The target is putidaredoxin from Planctomycetota.

Target sequence: MSDTSSKHDCCSITVILLNGQERVVQFRPHAYNNLMELIVNELYEDIGDCKGHAWCGTCHVQIVSGELTEEMNRDETMTLENLPNTITSSRLACQIMTDELIDTMVFRVLGDV

Starting binder sequence: SNLIREILNLMEIIFDEIVERLYRSESDESRRRMMRLMRQLVALMRQFRRLIKNGGSDDALREIRIQLIDVRREINQ

Predicted starting complex, target first:
Amino acid sequence: MSDTSSKHDCCSITVILLNGQERVVQFRPHAYNNLMELIVNELYEDIGDCKGHAWCGTCHVQIVSGELTEEMNRDETMTLENLPNTITSSRLACQIMTDELIDTMVFRVLGDV
Amino acid sequence: SNLIREILNLMEIIFDEIVERLYRSESDESRRRMMRLMRQLVALMRQFRRLIKNGGSDDALREIRIQLIDVRREINQ
Repeated sequence: MSDTSSKHDCCSITVILLNGQERVVQFRPHAYNNLMELIVNELYEDIGDCKGHAWCGTCHVQIVSGELTEEMNRDETMTLENLPNTITSSRLACQIMTDELIDTMVFRVLGDV
Repeated sequence: SNLIREILNLMEIIFDEIVERLYRSESDESRRRMMRLMRQLVALMRQFRRLIKNGGSDDALREIRIQLIDVRREINQ
């Protein structure tokens, strides 16, 4: 059982923004519905146009450091297959939970160019 | 203006129609088609926002409206 304080953030990630700026964000697990919402509300990237349904690809990110082992769902896979800049470490941020599993990871925002 | 309001309304209608279709879609082919239309809609929405921000012409706005109408027509094909 993890020991979490509701008063303080216990996790952090690094996000490399579209402009190349690196930002460290501390967060409480599950305070955001997903990584896309964290990036939009803390870092103000203009992404998430389909509201996290995995249908538009604007929340496309690269996992730069760390790994996630859960399989991608069908919609995420289909969307990523059709993006011009998809790479092996590509994910849709709206499909990544903001829980303890992403602690210390590094993401780069790619968007749907 | 009437044109801007019309475009905003049309984008909302198309978004809702695509979402409704995706909730009902069972096959990969129908979902892929609707996801393509969603991506087209989002591209037009972003183009519209850039035009509004930069003071784009009414001709450019009318072109976006034409493309939105085309997307809506494709939903029913």

None of these binders has been made or tested, and all structures and outcomes are computed predictions.

## Position 19

Q: The starting binder is the first template, the design to beat. What does V to L at position 19, in its first helix, do?

A: The mutant ranks lower and is dropped. V19 rests against the target's W55; leucine keeps that contact and also reaches target H53. The extra contact brings no benefit, perhaps because the longer side chain fits less comfortably.

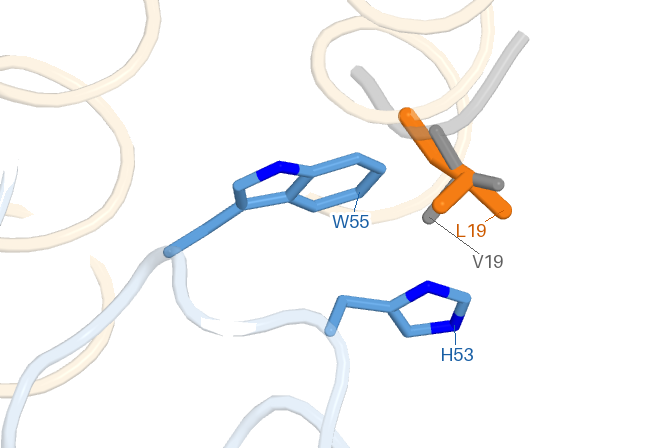
V to L at position 19 beside target H53 and W55, with the old side chain gray, the new one orange and target residues blue. Dashes in these pictures mark polar contacts in a single prediction; the text follows the consensus of the predictions, so the two can differ.

## Position 31

Q: What about R to L at position 31, in the second helix?

A: This is expected to hurt badly. R31 lies near the target's like-charged R74 but forms a salt bridge with its D75. Leucine instead packs against target R74 and M78, while binder D28 loses touch with M78. The salt bridge apparently outweighs any repulsion.

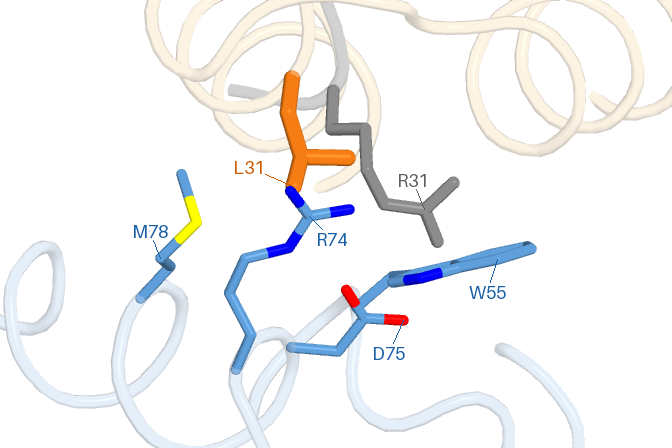
R to L at position 31, with target R74, D75 and M78.

## Positions 23 and 32

Q: How does Y to L at position 23 fare together with R to L at position 32?

A: The modelled interface improves, and this mutant becomes the template. Position 32 trades a salt bridge with target E81 for packing against target M78, a natural partner for leucine. Position 23 goes from grazing target H53 to grazing W55, and binder V42 loses contact with target C56. Nonpolar packing may explain the gain, but neither mutation is tried alone.

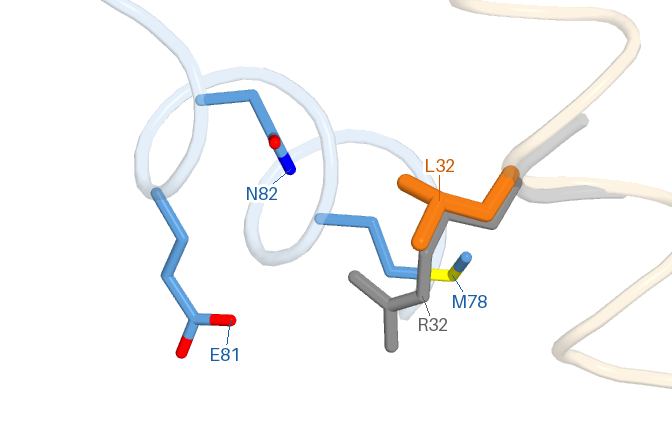
R to L at position 32, with target M78, E81 and N82.

## Position 49

Q: What follows from R to L at position 49, in the second helix?

A: The mutation is predicted to destabilize the complex and is not kept. Binder R49 pairs with the target's D49, whereas leucine finds no lasting partner. Losing that charge pair is the likely cost.

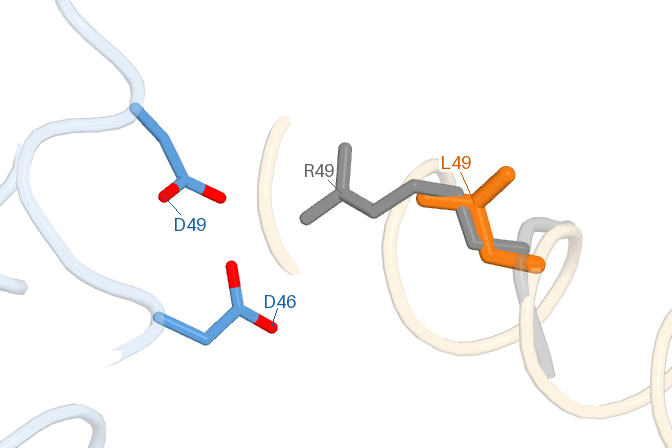
R to L at position 49, with target D46 and D49.

## Position 46

Q: One helical turn earlier, what does R to N at position 46 do?

A: The mutant ranks far lower. Binder R46 forms salt bridges with target D46 and D49, hydrogen bonds to the D46 backbone and leans on T58. With asparagine, the binder cannot be placed reliably. A short, neutral side chain probably cannot span this acidic loop as arginine does.

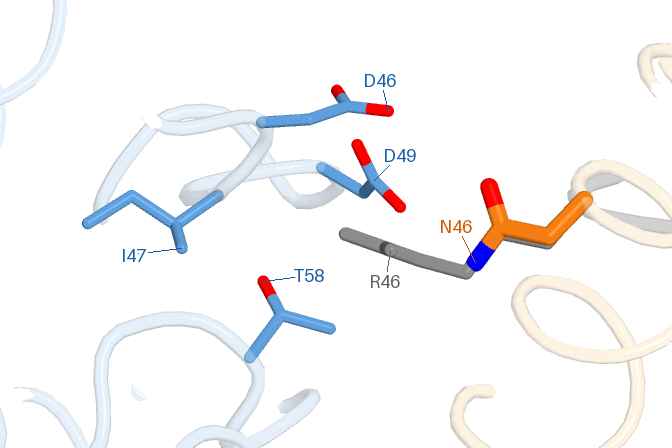
R to N at position 46, with target D46, D49 and T58.

## Position 42

Q: And V to E at position 42, in the same helix?

A: The modelled interface deteriorates sharply. V42 sits against the target's D49, and the glutamate mutant has no trustworthy binding arrangement. Repulsion between neighbouring carboxylates is a plausible cause.

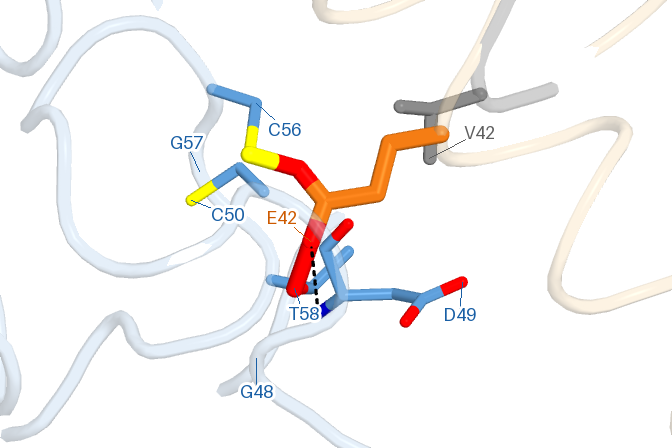
V to E at position 42, with target D49, C50 and C56.

## Positions 15 and 49

Q: What happens with F to L at position 15 plus R to H at position 49?

A: The pair is expected to hurt considerably. The F15 ring lies against target C50 and K51, and R49 bridges to target D49; neither replacement holds a contact. Binder R39 also loses target C56, and binder R46 its salt bridge to D46. Shorter side chains seem to loosen both sites, though their shares are unknown.

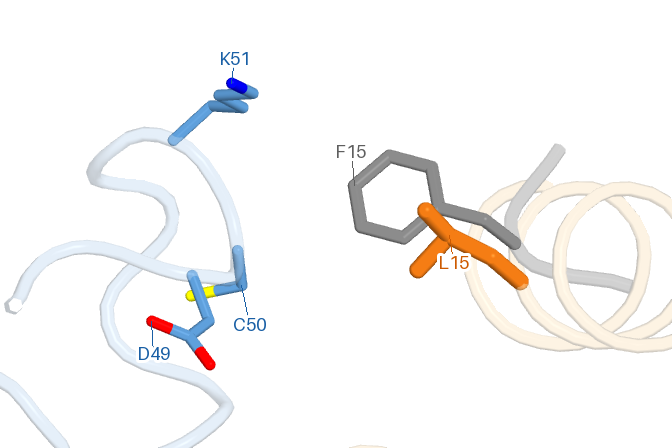
F to L at position 15, with target D49, C50 and K51.

## Position 30

Q: What is the effect of S to E at position 30, in the second helix?

A: The ranking is essentially unchanged, so the template stays. Neither side chain engages the target consistently, which probably explains the tolerance. Binder R36 gains a hydrogen bond to target N82, without evident benefit.

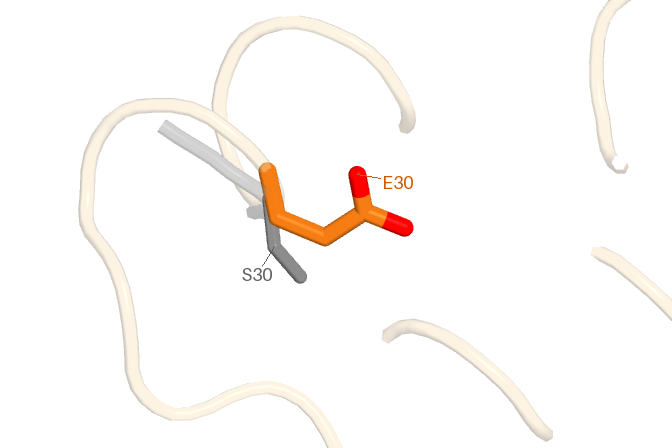
S to E at position 30, with no target residue close enough to draw.

## Position 22

Q: How does L to M at position 22, in the first helix, turn out?

A: It is predicted to stabilize the complex and enters the template. Both residues pack against the target's W55, so the contacts alone do not explain the gain. Methionine's flexible, sulfur-containing chain may settle better on the indole ring.

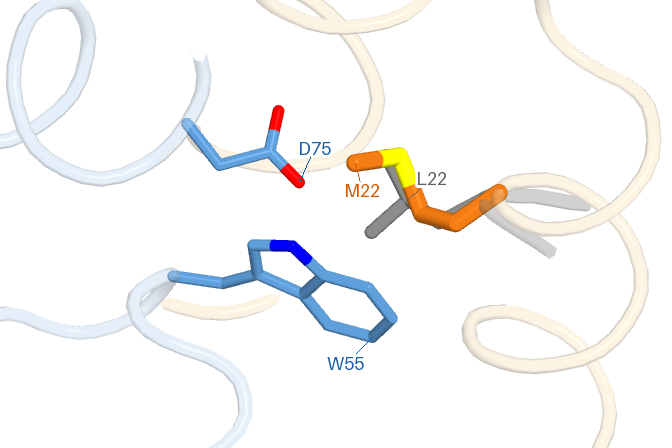
L to M at position 22, with target W55 and D75.

## Position 7

Q: What comes of I to T at position 7, early in the first helix?

A: The mutant ranks about level with the template and is not adopted. Neither residue keeps a contact with the target, so the added polarity presumably goes unfelt at the interface.

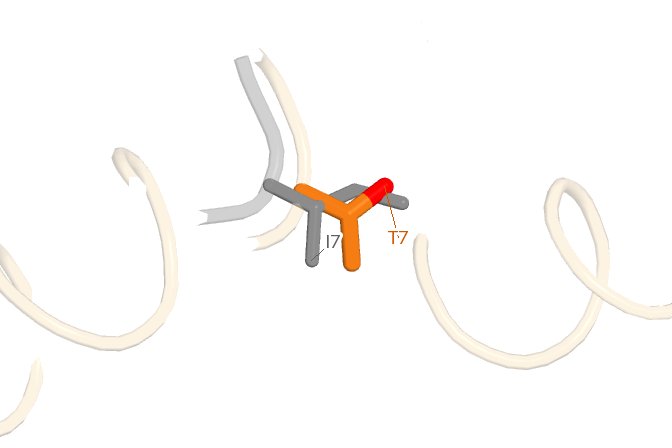
I to T at position 7, with no target residue near enough to show.

## Positions 35 and 76

Q: How about M to I at position 35 with N to Q at position 76?

A: The mutant ranks higher and takes over as the template. Isoleucine retains methionine's contacts with target W55 and M78 but exchanges D75 for T79. Binder R31 now touches target M78 and binder R39 touches L83, while binder R49 loses a salt bridge to target D46. Position 76, in the third helix, has no stable target contact either way. A snugger fit of branched isoleucine is plausible, but the two mutations are not separated.

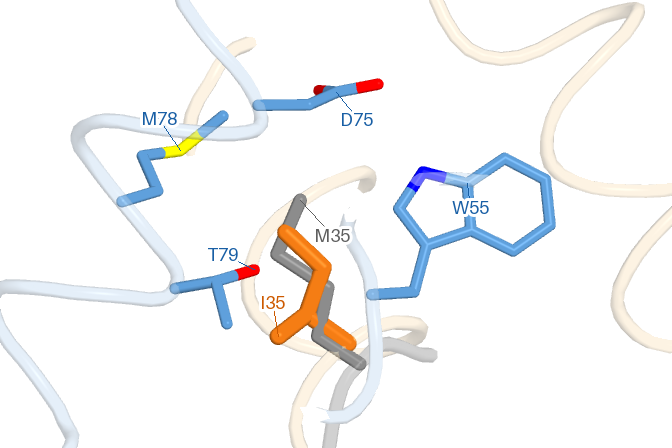
M to I at position 35, with target W55, D75, M78 and T79.

## Positions 18 and 46

Q: What do I to L at position 18 and R to Y at position 46 do together?

A: They are predicted to destabilize the complex severely. Position 18 has no regular target partner before or after. Tyrosine keeps none of R46's bonds to target D46 and D49, although binder R49 picks up a salt bridge with D46. Given the asparagine result, the missing arginine is the likelier cause.

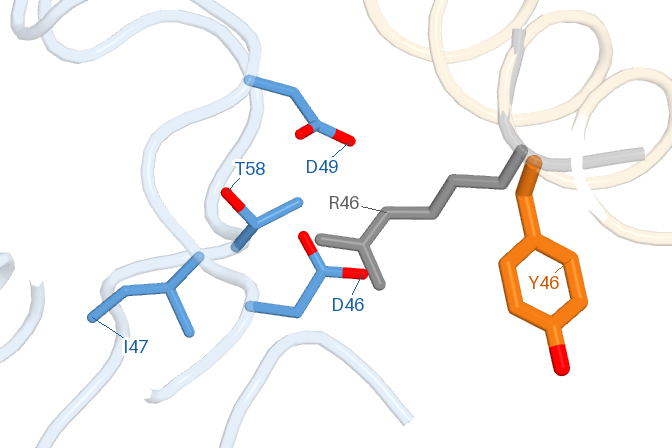
R to Y at position 46, with target D46, D49 and T58.

## Positions 22 and 39

Q: What is the result of M to H at position 22 with R to D at position 39?

A: The mutant falls far below the template in rank. Histidine stays on target W55 and adds hydrogen bonds to it and to D75. Aspartate gives up R39's packing on target C56 and L83 and sits near the target's negative D112. Binder E26 also loses a backbone hydrogen bond with target R74. Charge repulsion may contribute, but histidine could share the blame.

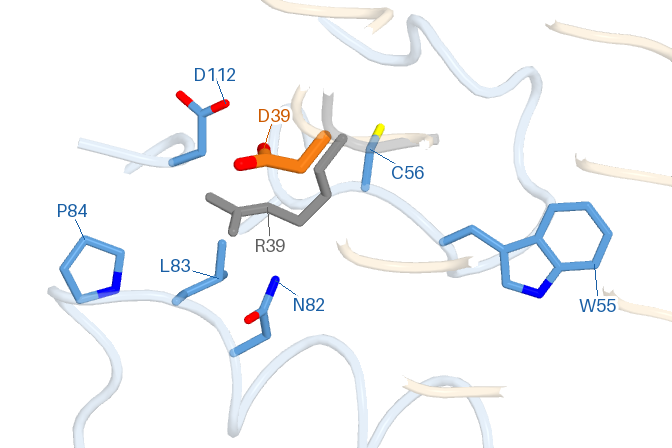
R to D at position 39, with target C56, L83 and D112.

## Positions 35 and 42

Q: How does I to V at position 35 combine with V to I at position 42?

A: The modelled interface deteriorates greatly. The smaller V35 keeps target W55 and T79 but loses M78. The larger I42 adds target C50 to its contacts with D49 and C56, and binder R49 switches from target D49 to D46. A gap at one site, crowding at the other, or both could be responsible.

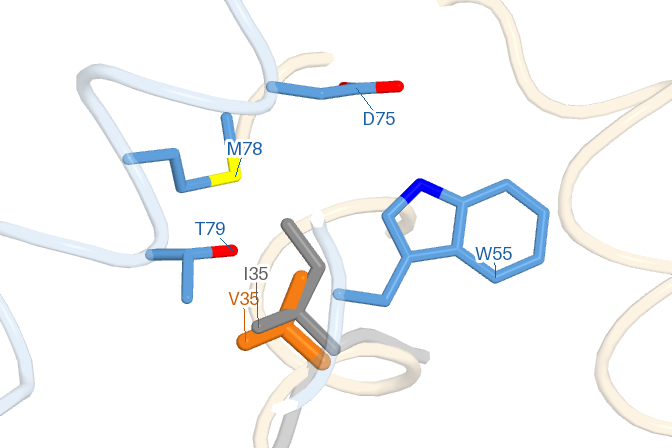
I to V at position 35, with target W55, M78 and T79.

## Positions 22 and 49

Q: What about M to R at position 22 alongside R to V at position 49?

A: This is expected to hurt a great deal. R22 still lies on target W55 and gains a salt bridge with D75, but binder R31 loses its own, suggesting competition for that carboxylate. Valine drops the bridge to target D49. Binder E26 and L32 lose their links to target R74 and M78 respectively, while binder D28 gains packing on R74. Either mutation may contribute.

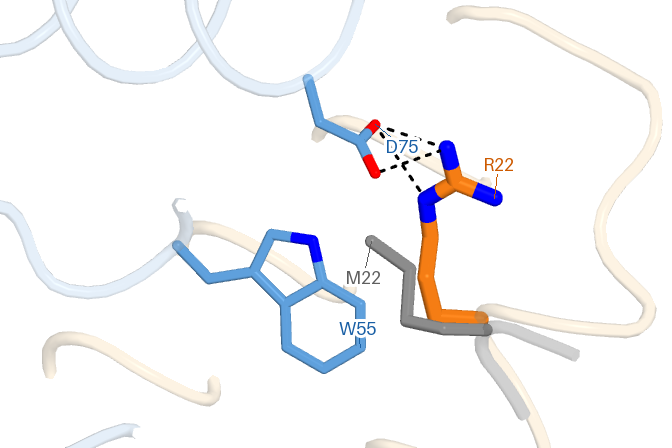
M to R at position 22, with target W55 and D75.

## Positions 15 and 22

Q: Where does F to Y at position 15 with M to V at position 22 leave the design?

A: It ranks lower. Tyrosine preserves the packing on target C50 and K51 and adds a hydrogen bond to the C50 backbone, while valine still touches target W55. Binder R36 gains a hydrogen bond to target N82, but binder E26 loses its bond to R74 and I35 its contact with T79. Valine may cover W55 less well, though tyrosine's effect is not isolated.

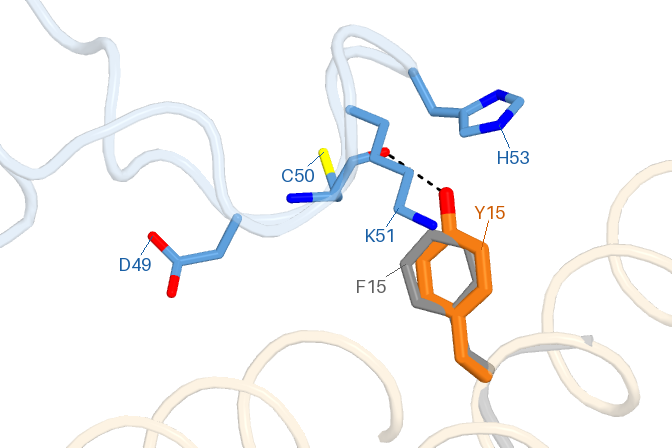
F to Y at position 15, with target C50 and K51.

## Position 22 again

Q: What does M to L at position 22, restoring the starting residue, do?

A: The reversal is predicted to destabilize the complex, so methionine stays. Leucine still packs against target W55; binder I35 gains contact with target D75, and binder F15 loses K51. Both directions of this swap favor methionine, probably through a subtle difference in fit.

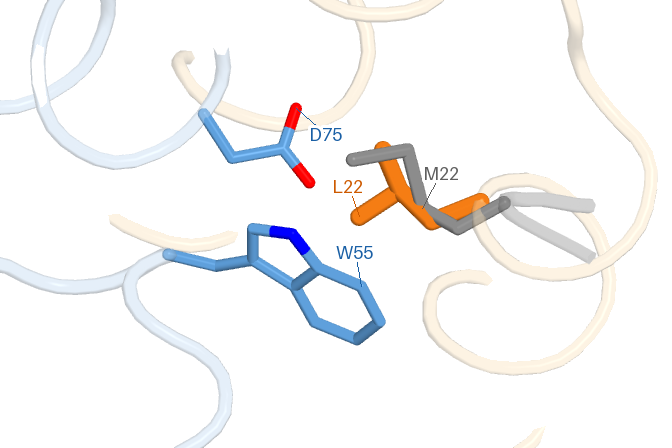
M to L at position 22, with target W55 and D75.

## Positions 26 and 38

Q: What follows from E to P at position 26 and M to R at position 38?

A: The mutant ranks much lower. E26, in a binder loop, makes a backbone hydrogen bond with target R74, and M38 nestles against target C50, W55 and C56. After mutation, no dependable placement emerges. Proline could distort the loop, and arginine could force a charge into a largely nonpolar site.

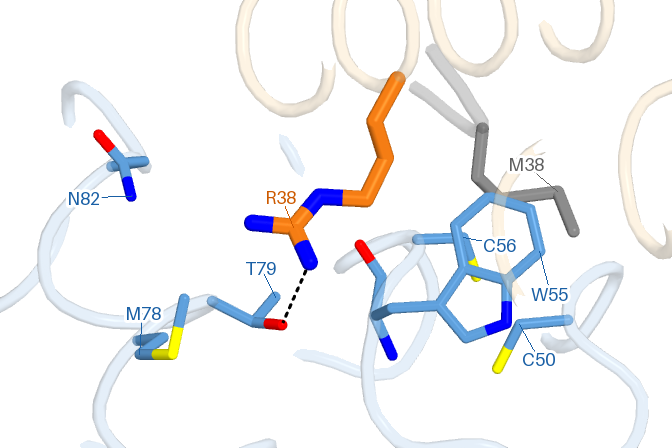
M to R at position 38, with target C50, W55 and C56.

## Positions 32 and 46

Q: How do L to Y at position 32 and R to E at position 46 fare?

A: The modelled interface deteriorates steeply. Tyrosine keeps leucine's contact with target M78. Glutamate loses R46's bonds to target D46 and D49 and lies near the like-charged D112. Charge reversal is the likelier cause, in line with the other replacements at 46.

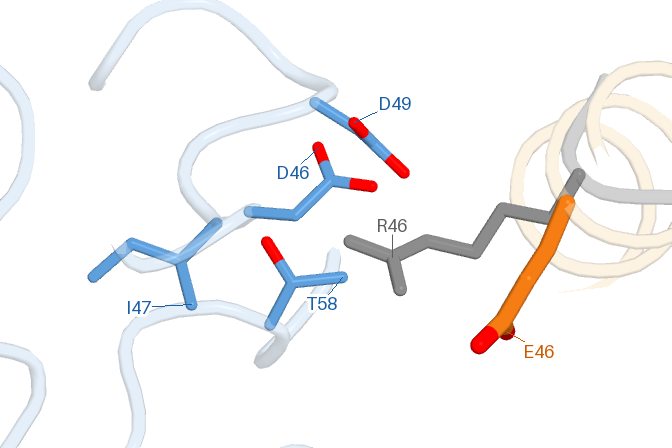
R to E at position 46, with target D46, D49 and T58.

## The resulting design

The best design carries M22, L23, L32, I35 and Q76. It ranks far higher than the start, and its interface is predicted with confidence.

Final binder sequence: SNLIREILNLMEIIFDEIVERMLRSESDESRLRMIRLMRQLVALMRQFRRLIKNGGSDDALREIRIQLIDVRREIQQ

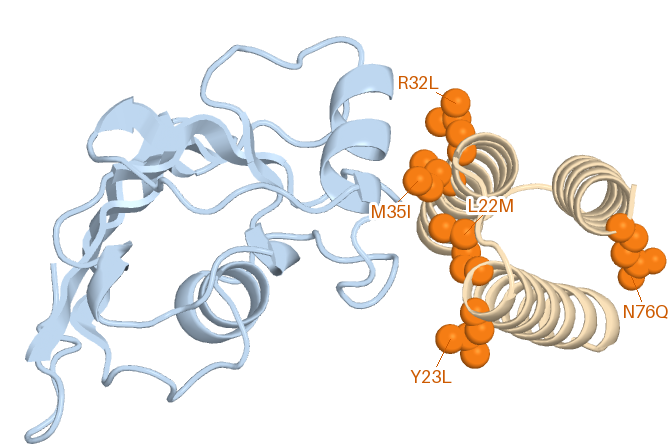
The whole final complex, with the target pale blue, the binder pale orange and side chains that differ from the start as orange spheres.

## What this target wants

The predictions favor well-fitted nonpolar side chains around the target's W55, C50, C56 and M78. On the binder, V19 and a flexible M22 have the most direct support. F15, L32, I35, M38 and R39 complete the packing, though they are varied only in paired mutations.

They also favor binder arginines facing the target's aspartates: R46 for D46 and D49, R49 for D49, and R31 for D75. Every mutant lacking R46 ranks far lower. Binder positions 7 and 30 appear tolerant.

The models argue against removing those arginines, against an acid in place of the small, nonpolar V42 and, less certainly, against an acid at 39 or a charge at 38. Extra bulk or a new polar bond is not by itself expected to help, especially when established contacts are lost in exchange.